The surface to be covered here belongs to a CRISPR-associated protein, Csx16 from Anaerolineaceae. It combines one end of a strand, an exposed loop and the start of a helix, and it mixes greasy, aromatic and acidic side chains. The binder is a nanobody, a single small antibody domain that reaches its target mainly through three loops, CDR1 to CDR3. Both chains are numbered straight along the sequences shown.

Target, Csx16 (possibly one domain of it): MKLIVTRHDAAAEFIRKRLPEFTDAPVYKEASEDLVRDNEVAGNLPANLAALTARYIAIEYPVGKAPRGQEYTLQDMENAGAMLVEYKIQRVQDW

Starting nanobody: DVQLVESGGGLVQPGGSLRLSCAASESIFKGHLMAWYRQGPGEQRELVAVISADGNAAYADSVKGRFTISRDNAKNMVYLLMSNLRPEDTAVYYCNRDDEVPWGQGTQVTVSS

In the starting model, the binder's L33 (CDR1) sits against P26 and Y28 of the target, and V50 (CDR2) against M1 and P26. In CDR3, D98 leans on Y28, D99 lies against E30, and E100 hydrogen-bonds to S32. The framework helps too: L47 covers M1 and L3, Q44 hydrogen-bonds to R37, and R45 forms a salt bridge with D34 while its backbone hydrogen-bonds to R37. Nothing here has been measured in a lab: the structures are computed, and each effect is called from a structure prediction model's own score for the interface.

Categorise the mutant R97E with D98E: affinity-enhancing, affinity-reducing, or affinity-neutral? Both residues are in CDR3, where R97 lightly grazes the target's Y28 and D98 rests against it.

Result: Predicted affinity-reducing, plainly so, and the starting design remains the best design so far. E98 still rests on Y28, but E97 has no steady contact. The binder's W103 gains D34, while L33 loses P26. One likely factor is charge, since a positive side chain becomes negative near a target surface that already holds acidic E30 and D34.

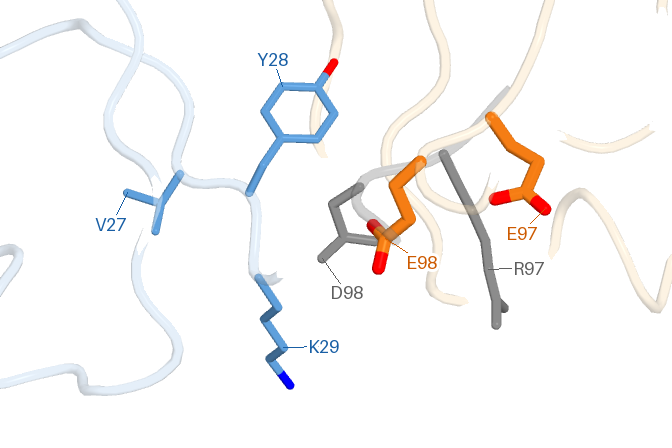
The R97E and D98E changes near V27, Y28 and K29 of the target, with old side chains in gray, new ones in orange and target residues in blue. In every panel, a dashed line is a polar contact in that particular model; the description keeps to bonds found in a majority of the models.

Is the mutant A35P with Y59E better, worse, or the same as the best design so far for binding the target? A35 (CDR1) only brushes Y28, and Y59 (CDR2) only brushes M1.

Result: Worse, by a large predicted margin, so neither change is kept. The model cannot place either new side chain with confidence, so no new contacts can be read. Glutamate may be a poor neighbor for greasy M1, though the two changes are not separated.

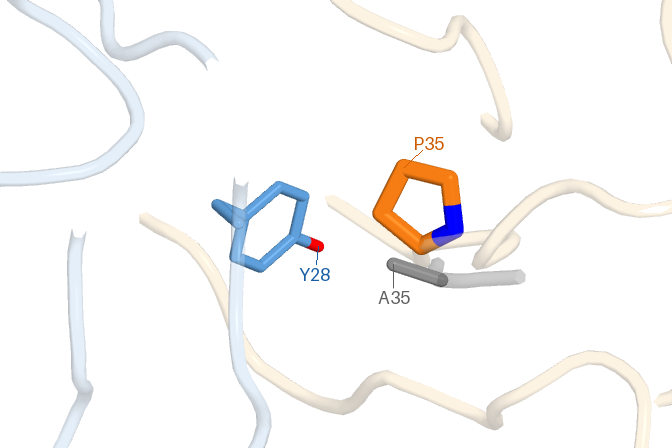
The A35P change, drawn with Y28 of the target.

True or false: relative to the best design so far, V50W with D98H would favor binding to the target. V50 (CDR2) nestles against M1 and P26, and D98 (CDR3) against Y28.

Result: False; the prediction is that it would strongly disfavor binding, and the best design so far stands. Neither W50 nor H98 settles into a trustworthy position. Tryptophan is far larger than valine and may not fit the same space, but the histidine could share the blame.

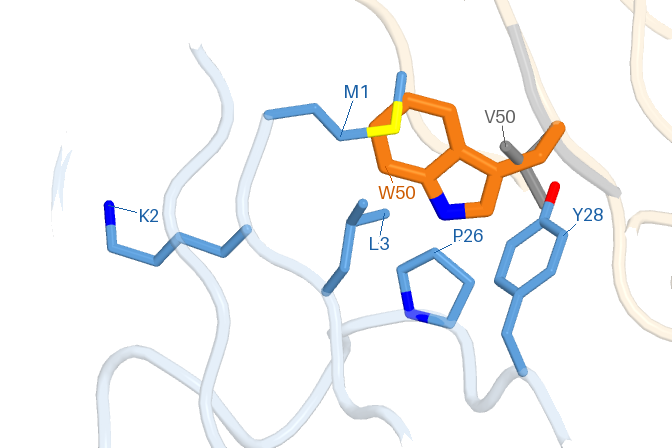
The V50W change, laid onto the earlier design's pose, with M1, K2, L3, P26 and Y28 of the target.

Is L33W with D99N a gain-of-affinity mutant? L33 (CDR1) covers P26 and Y28, and D99 (CDR3) lies against E30.

Result: No, the model expects a large loss of affinity, and both changes are dropped. W33 keeps only a faint touch on Y28. N99 hydrogen-bonds to the backbone of the target's A31 and sits against S32, while E100 loses its hydrogen bond to S32 and ends up near E30, a like charge. Tryptophan's bulk may cost the neat cover that leucine gave.

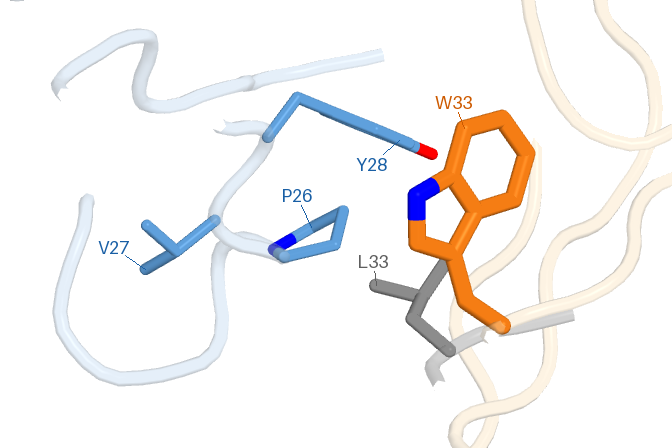
The L33W change beside P26, V27 and Y28 of the target.

Categorise L33F with D99M: affinity-enhancing, affinity-reducing, or affinity-neutral? The same two positions change, with L33 on P26 and Y28 and D99 against E30.

Result: Affinity-reducing, and heavily so by prediction; the best design so far is unchanged. Neither F33 nor M99 is placed reliably. Phenylalanine is greasy, as leucine is, but bulkier, so size may matter at position 33, although M99 changes the chemistry as well.

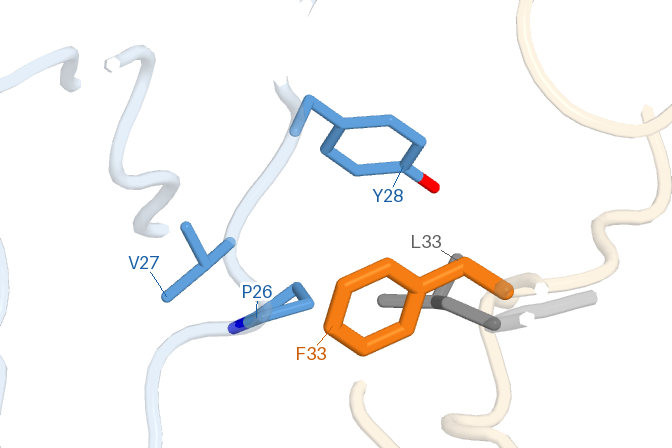
The L33F change of the mutant that also carries D99M, with P26, V27 and Y28 of the target.

Can you say whether L33F with Y59I is better, worse, or the same as the best design so far? L33 again covers P26 and Y28, and Y59 (CDR2) has its slight touch on M1.

Result: Worse, with a large predicted drop, and nothing carries forward. Both new side chains are left without a dependable position. The aromatic ring at 33 may again be too bulky, but this pair does not isolate it from the loss of the tyrosine.

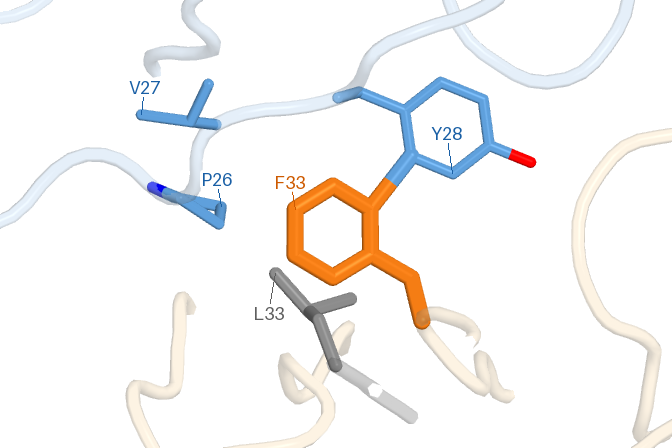
The L33F change of the mutant that also carries Y59I, with P26, V27 and Y28 of the target.

True or false: relative to the best design so far, L33E with A58Y would favor binding to the target. L33 sits on P26 and Y28, and A58 (CDR2) is a small residue against P26.

Result: False; binding is predicted to suffer badly, and the best design so far holds. The model is unsure where E33 and Y58 go. A charged glutamate is a plausible misfit against proline and tyrosine, with the much larger Y58 a second suspect.

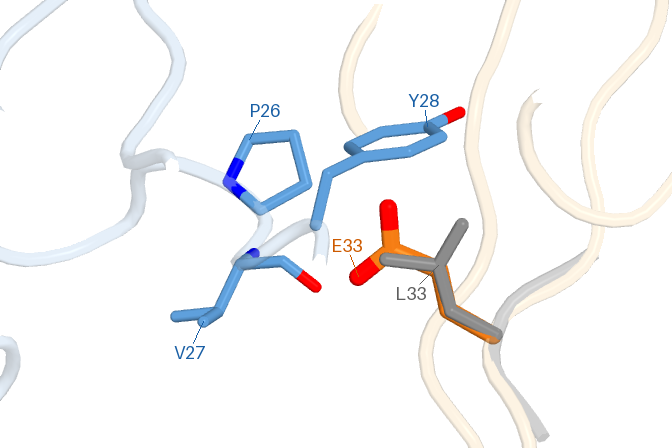
The L33E change, laid onto the earlier design's pose, with P26, V27 and Y28 of the target.

Is L33R with D99E a gain-of-affinity mutant? L33 meets P26 and Y28, while D99 meets E30.

Result: No, it is predicted to reduce affinity greatly, and both changes are discarded. Neither R33 nor E99 has a reliable position. Arginine puts a long, charged side chain where a greasy one sat, which probably suits the spot poorly; E99 merely keeps the acid.

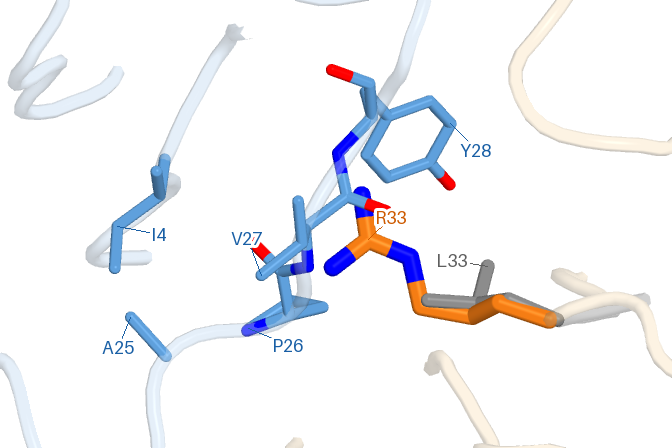
The L33R change, laid onto the earlier design's pose, with I4, A25, P26, V27 and Y28 of the target.

Categorise A58Y with V101E: affinity-enhancing, affinity-reducing, or affinity-neutral? A58 (CDR2) lies against P26, and V101 (CDR3) has no steady contact with the target.

Result: Affinity-reducing in the model's view, by a wide margin, so the best design so far stays put. Both new residues are poorly placed. Tyrosine may be too large for alanine's place, but V101E could also do harm without touching the target.

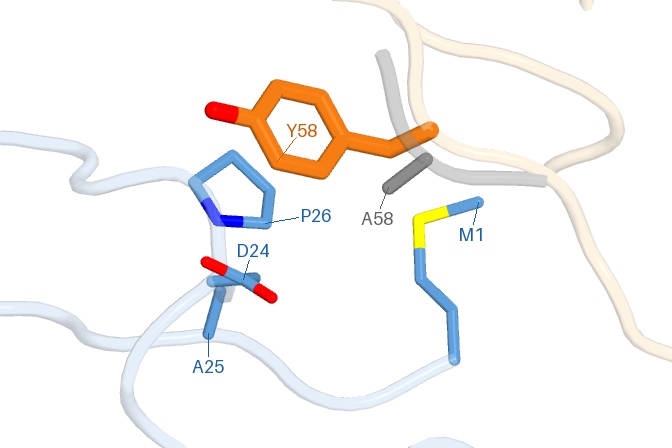
The A58Y change with M1, D24, A25 and P26 of the target.

Is Y59H with E100P better, worse, or the same as the best design so far? Y59 (CDR2) lightly meets M1, and E100 (CDR3) hydrogen-bonds to S32.

Result: Worse, by a plain predicted margin, and neither change is adopted. H59 keeps the light touch on M1, but P100 has no steady contact. W103 gains D34 and L33 loses P26. Proline's side chain cannot form the hydrogen bond, yet the contacts do not show whether that loss accounts for the result.

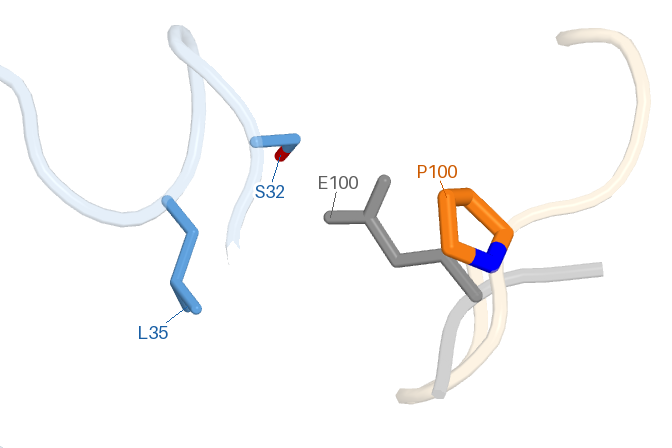
The E100P change with S32 and L35 of the target.

True or false: relative to the best design so far, L33I with N56K would favor binding to the target. L33 covers P26 and Y28, while N56 (CDR2) has no steady contact.

Result: True, as a plain predicted improvement, so both changes carry forward into a new best design so far. I33 rests on Y28 but not on P26, and K56 still meets nothing steadily. Isoleucine keeps the greasy character and similar size of leucine, but the contacts do not explain the gain.

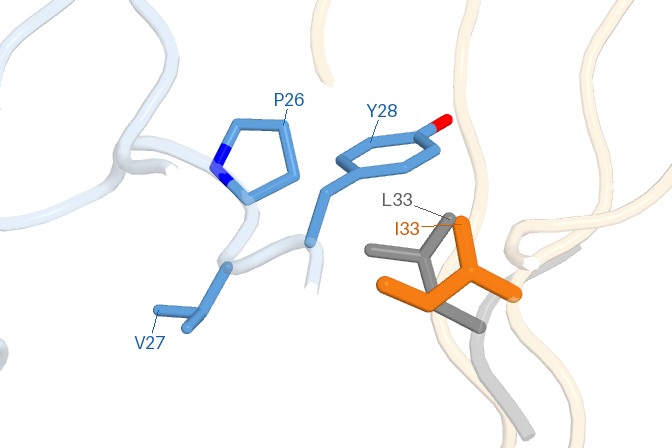
The L33I change with P26, V27 and Y28 of the target.

Is S52Q with A58S a gain-of-affinity mutant? Both positions are in CDR2. S52 has no steady contact, and A58 now only skims M1 and P26.

Result: Yes, affinity is predicted to improve plainly, and both changes join the best design so far. Q52 hydrogen-bonds to the backbone of the target's D24 and rests on P26, while S58 sits against M1. Glutamine's longer polar side chain probably allows the new reach, though S58 may contribute too.

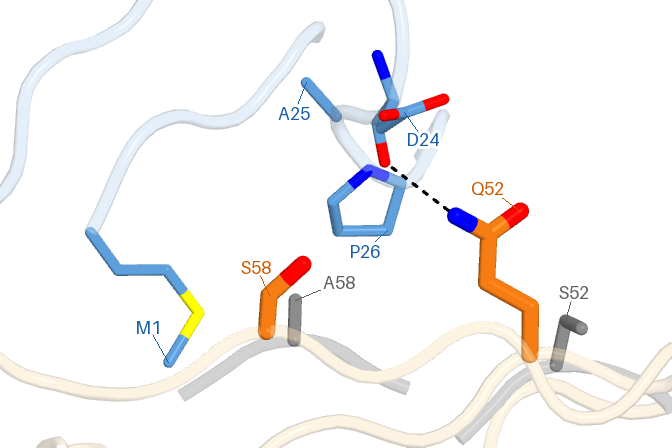
The S52Q and A58S changes with M1, D24, A25 and P26 of the target.

Categorise Q52K with D98M: affinity-enhancing, affinity-reducing, or affinity-neutral? Q52 holds the backbone of D24 and covers P26, and D98 leans on Y28.

Result: Affinity-reducing, with a large predicted loss, and the best design so far is kept. Neither K52 nor M98 is positioned with confidence. A positive lysine might seem suited to acidic D24, so the contacts leave this loss unexplained.

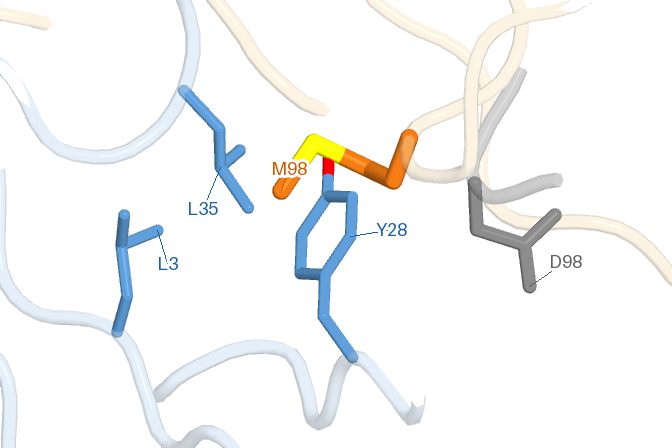
The D98M change, laid onto the earlier design's pose, with L3, Y28 and L35 of the target.

Is I33V with D98V better, worse, or the same as the best design so far? I33 now covers both P26 and Y28, and D98 sits on Y28.

Result: Worse, and predicted to be far worse, so both changes are left behind. V33 keeps Y28 but loses P26, perhaps because valine is smaller. V98 stays on Y28 and adds L35, so extra greasy contact does not rescue the pair.

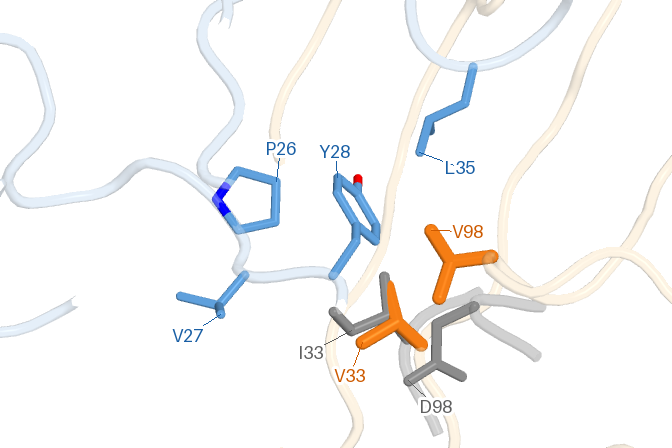
The I33V and D98V changes with P26, V27, Y28 and L35 of the target.

True or false: relative to the best design so far, K56R with E100A would favor binding to the target. K56 now forms a salt bridge with D24, and E100 hydrogen-bonds to S32.

Result: False; binding is predicted to be about unaffected, and the best design so far does not change. R56 keeps the salt bridge, and A100 only skims E30. The kept positive charge may explain why position 56 tolerates the swap.

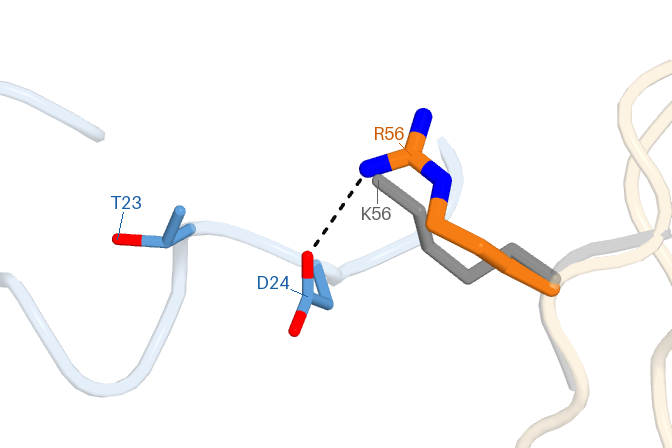
The K56R change of the mutant that also carries E100A, with T23 and D24 of the target.

Is K56R with E100Q a gain-of-affinity mutant? The old residues are the same: K56 bridged to D24, and E100 bonded to S32.

Result: No, affinity is predicted to stay about the same, and neither change is taken up. R56 again bridges D24, and Q100 has only a slight touch on E30. D99 moves away from the like charge of E30, hydrogen-bonds to S32 and its backbone, and meets L35, but D98 loses Y28. These gains and losses may roughly cancel.

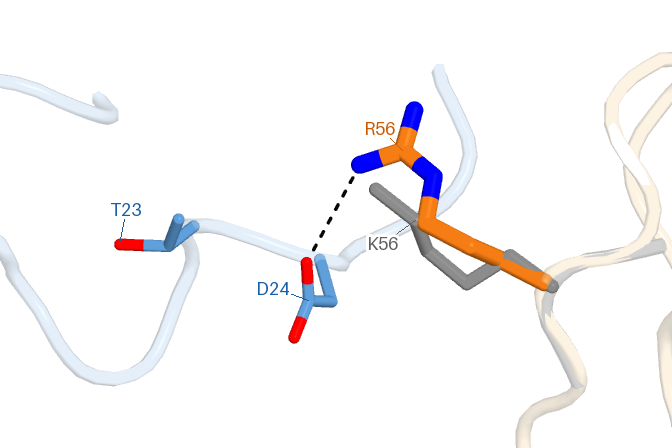
The K56R change of the mutant that also carries E100Q, with T23 and D24 of the target.

The overall best is therefore the mutant with L33I, N56K, S52Q and A58S, predicted to bind far better than the start: DVQLVESGGGLVQPGGSLRLSCAASESIFKGHIMAWYRQGPGEQRELVAVIQADGKASYADSVKGRFTISRDNAKNMVYLLMSNLRPEDTAVYYCNRDDEVPWGQGTQVTVSS

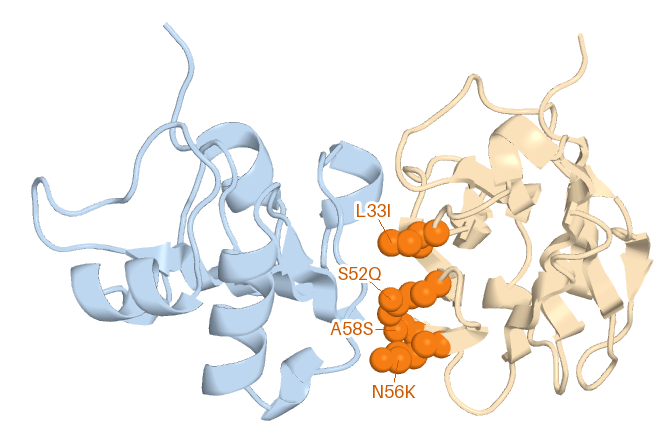
The whole final complex, with the target in pale blue, the binder in pale orange and the side chains that differ from the start as orange spheres.

What does this target want from a binder? The predictions favor a greasy, mid-sized side chain at position 33, facing P26 and Y28. Leucine and isoleucine serve there, while every mutant with tryptophan, phenylalanine, glutamate, arginine or valine falls far behind, always with a second change present. In CDR2, they favor V50 on M1 and P26, glutamine at 52 reaching the backbone of D24, a small residue at 58, and a positive charge at 56 to pair with D24. Both mutants with tyrosine at 58 lose badly, and so does the one with lysine at 52, again in company.

In CDR3, aspartate at 98 is the safest choice, since glutamate, histidine, methionine and valine all appear in losing pairs. D99 is less certain, because it only ever changes together with L33. E100 looks replaceable by alanine or glutamine, at least beside K56R, so its hydrogen bond to S32 seems dispensable; proline there is riskier. The framework contacts of Y37 and R45 with D34, Q44 with R37, and L47 with M1 and L3 are never tested, but they persist in the final model and are sensible to keep. Above all, the predictions advise against bulk or charge at position 33 and against bulk at 58.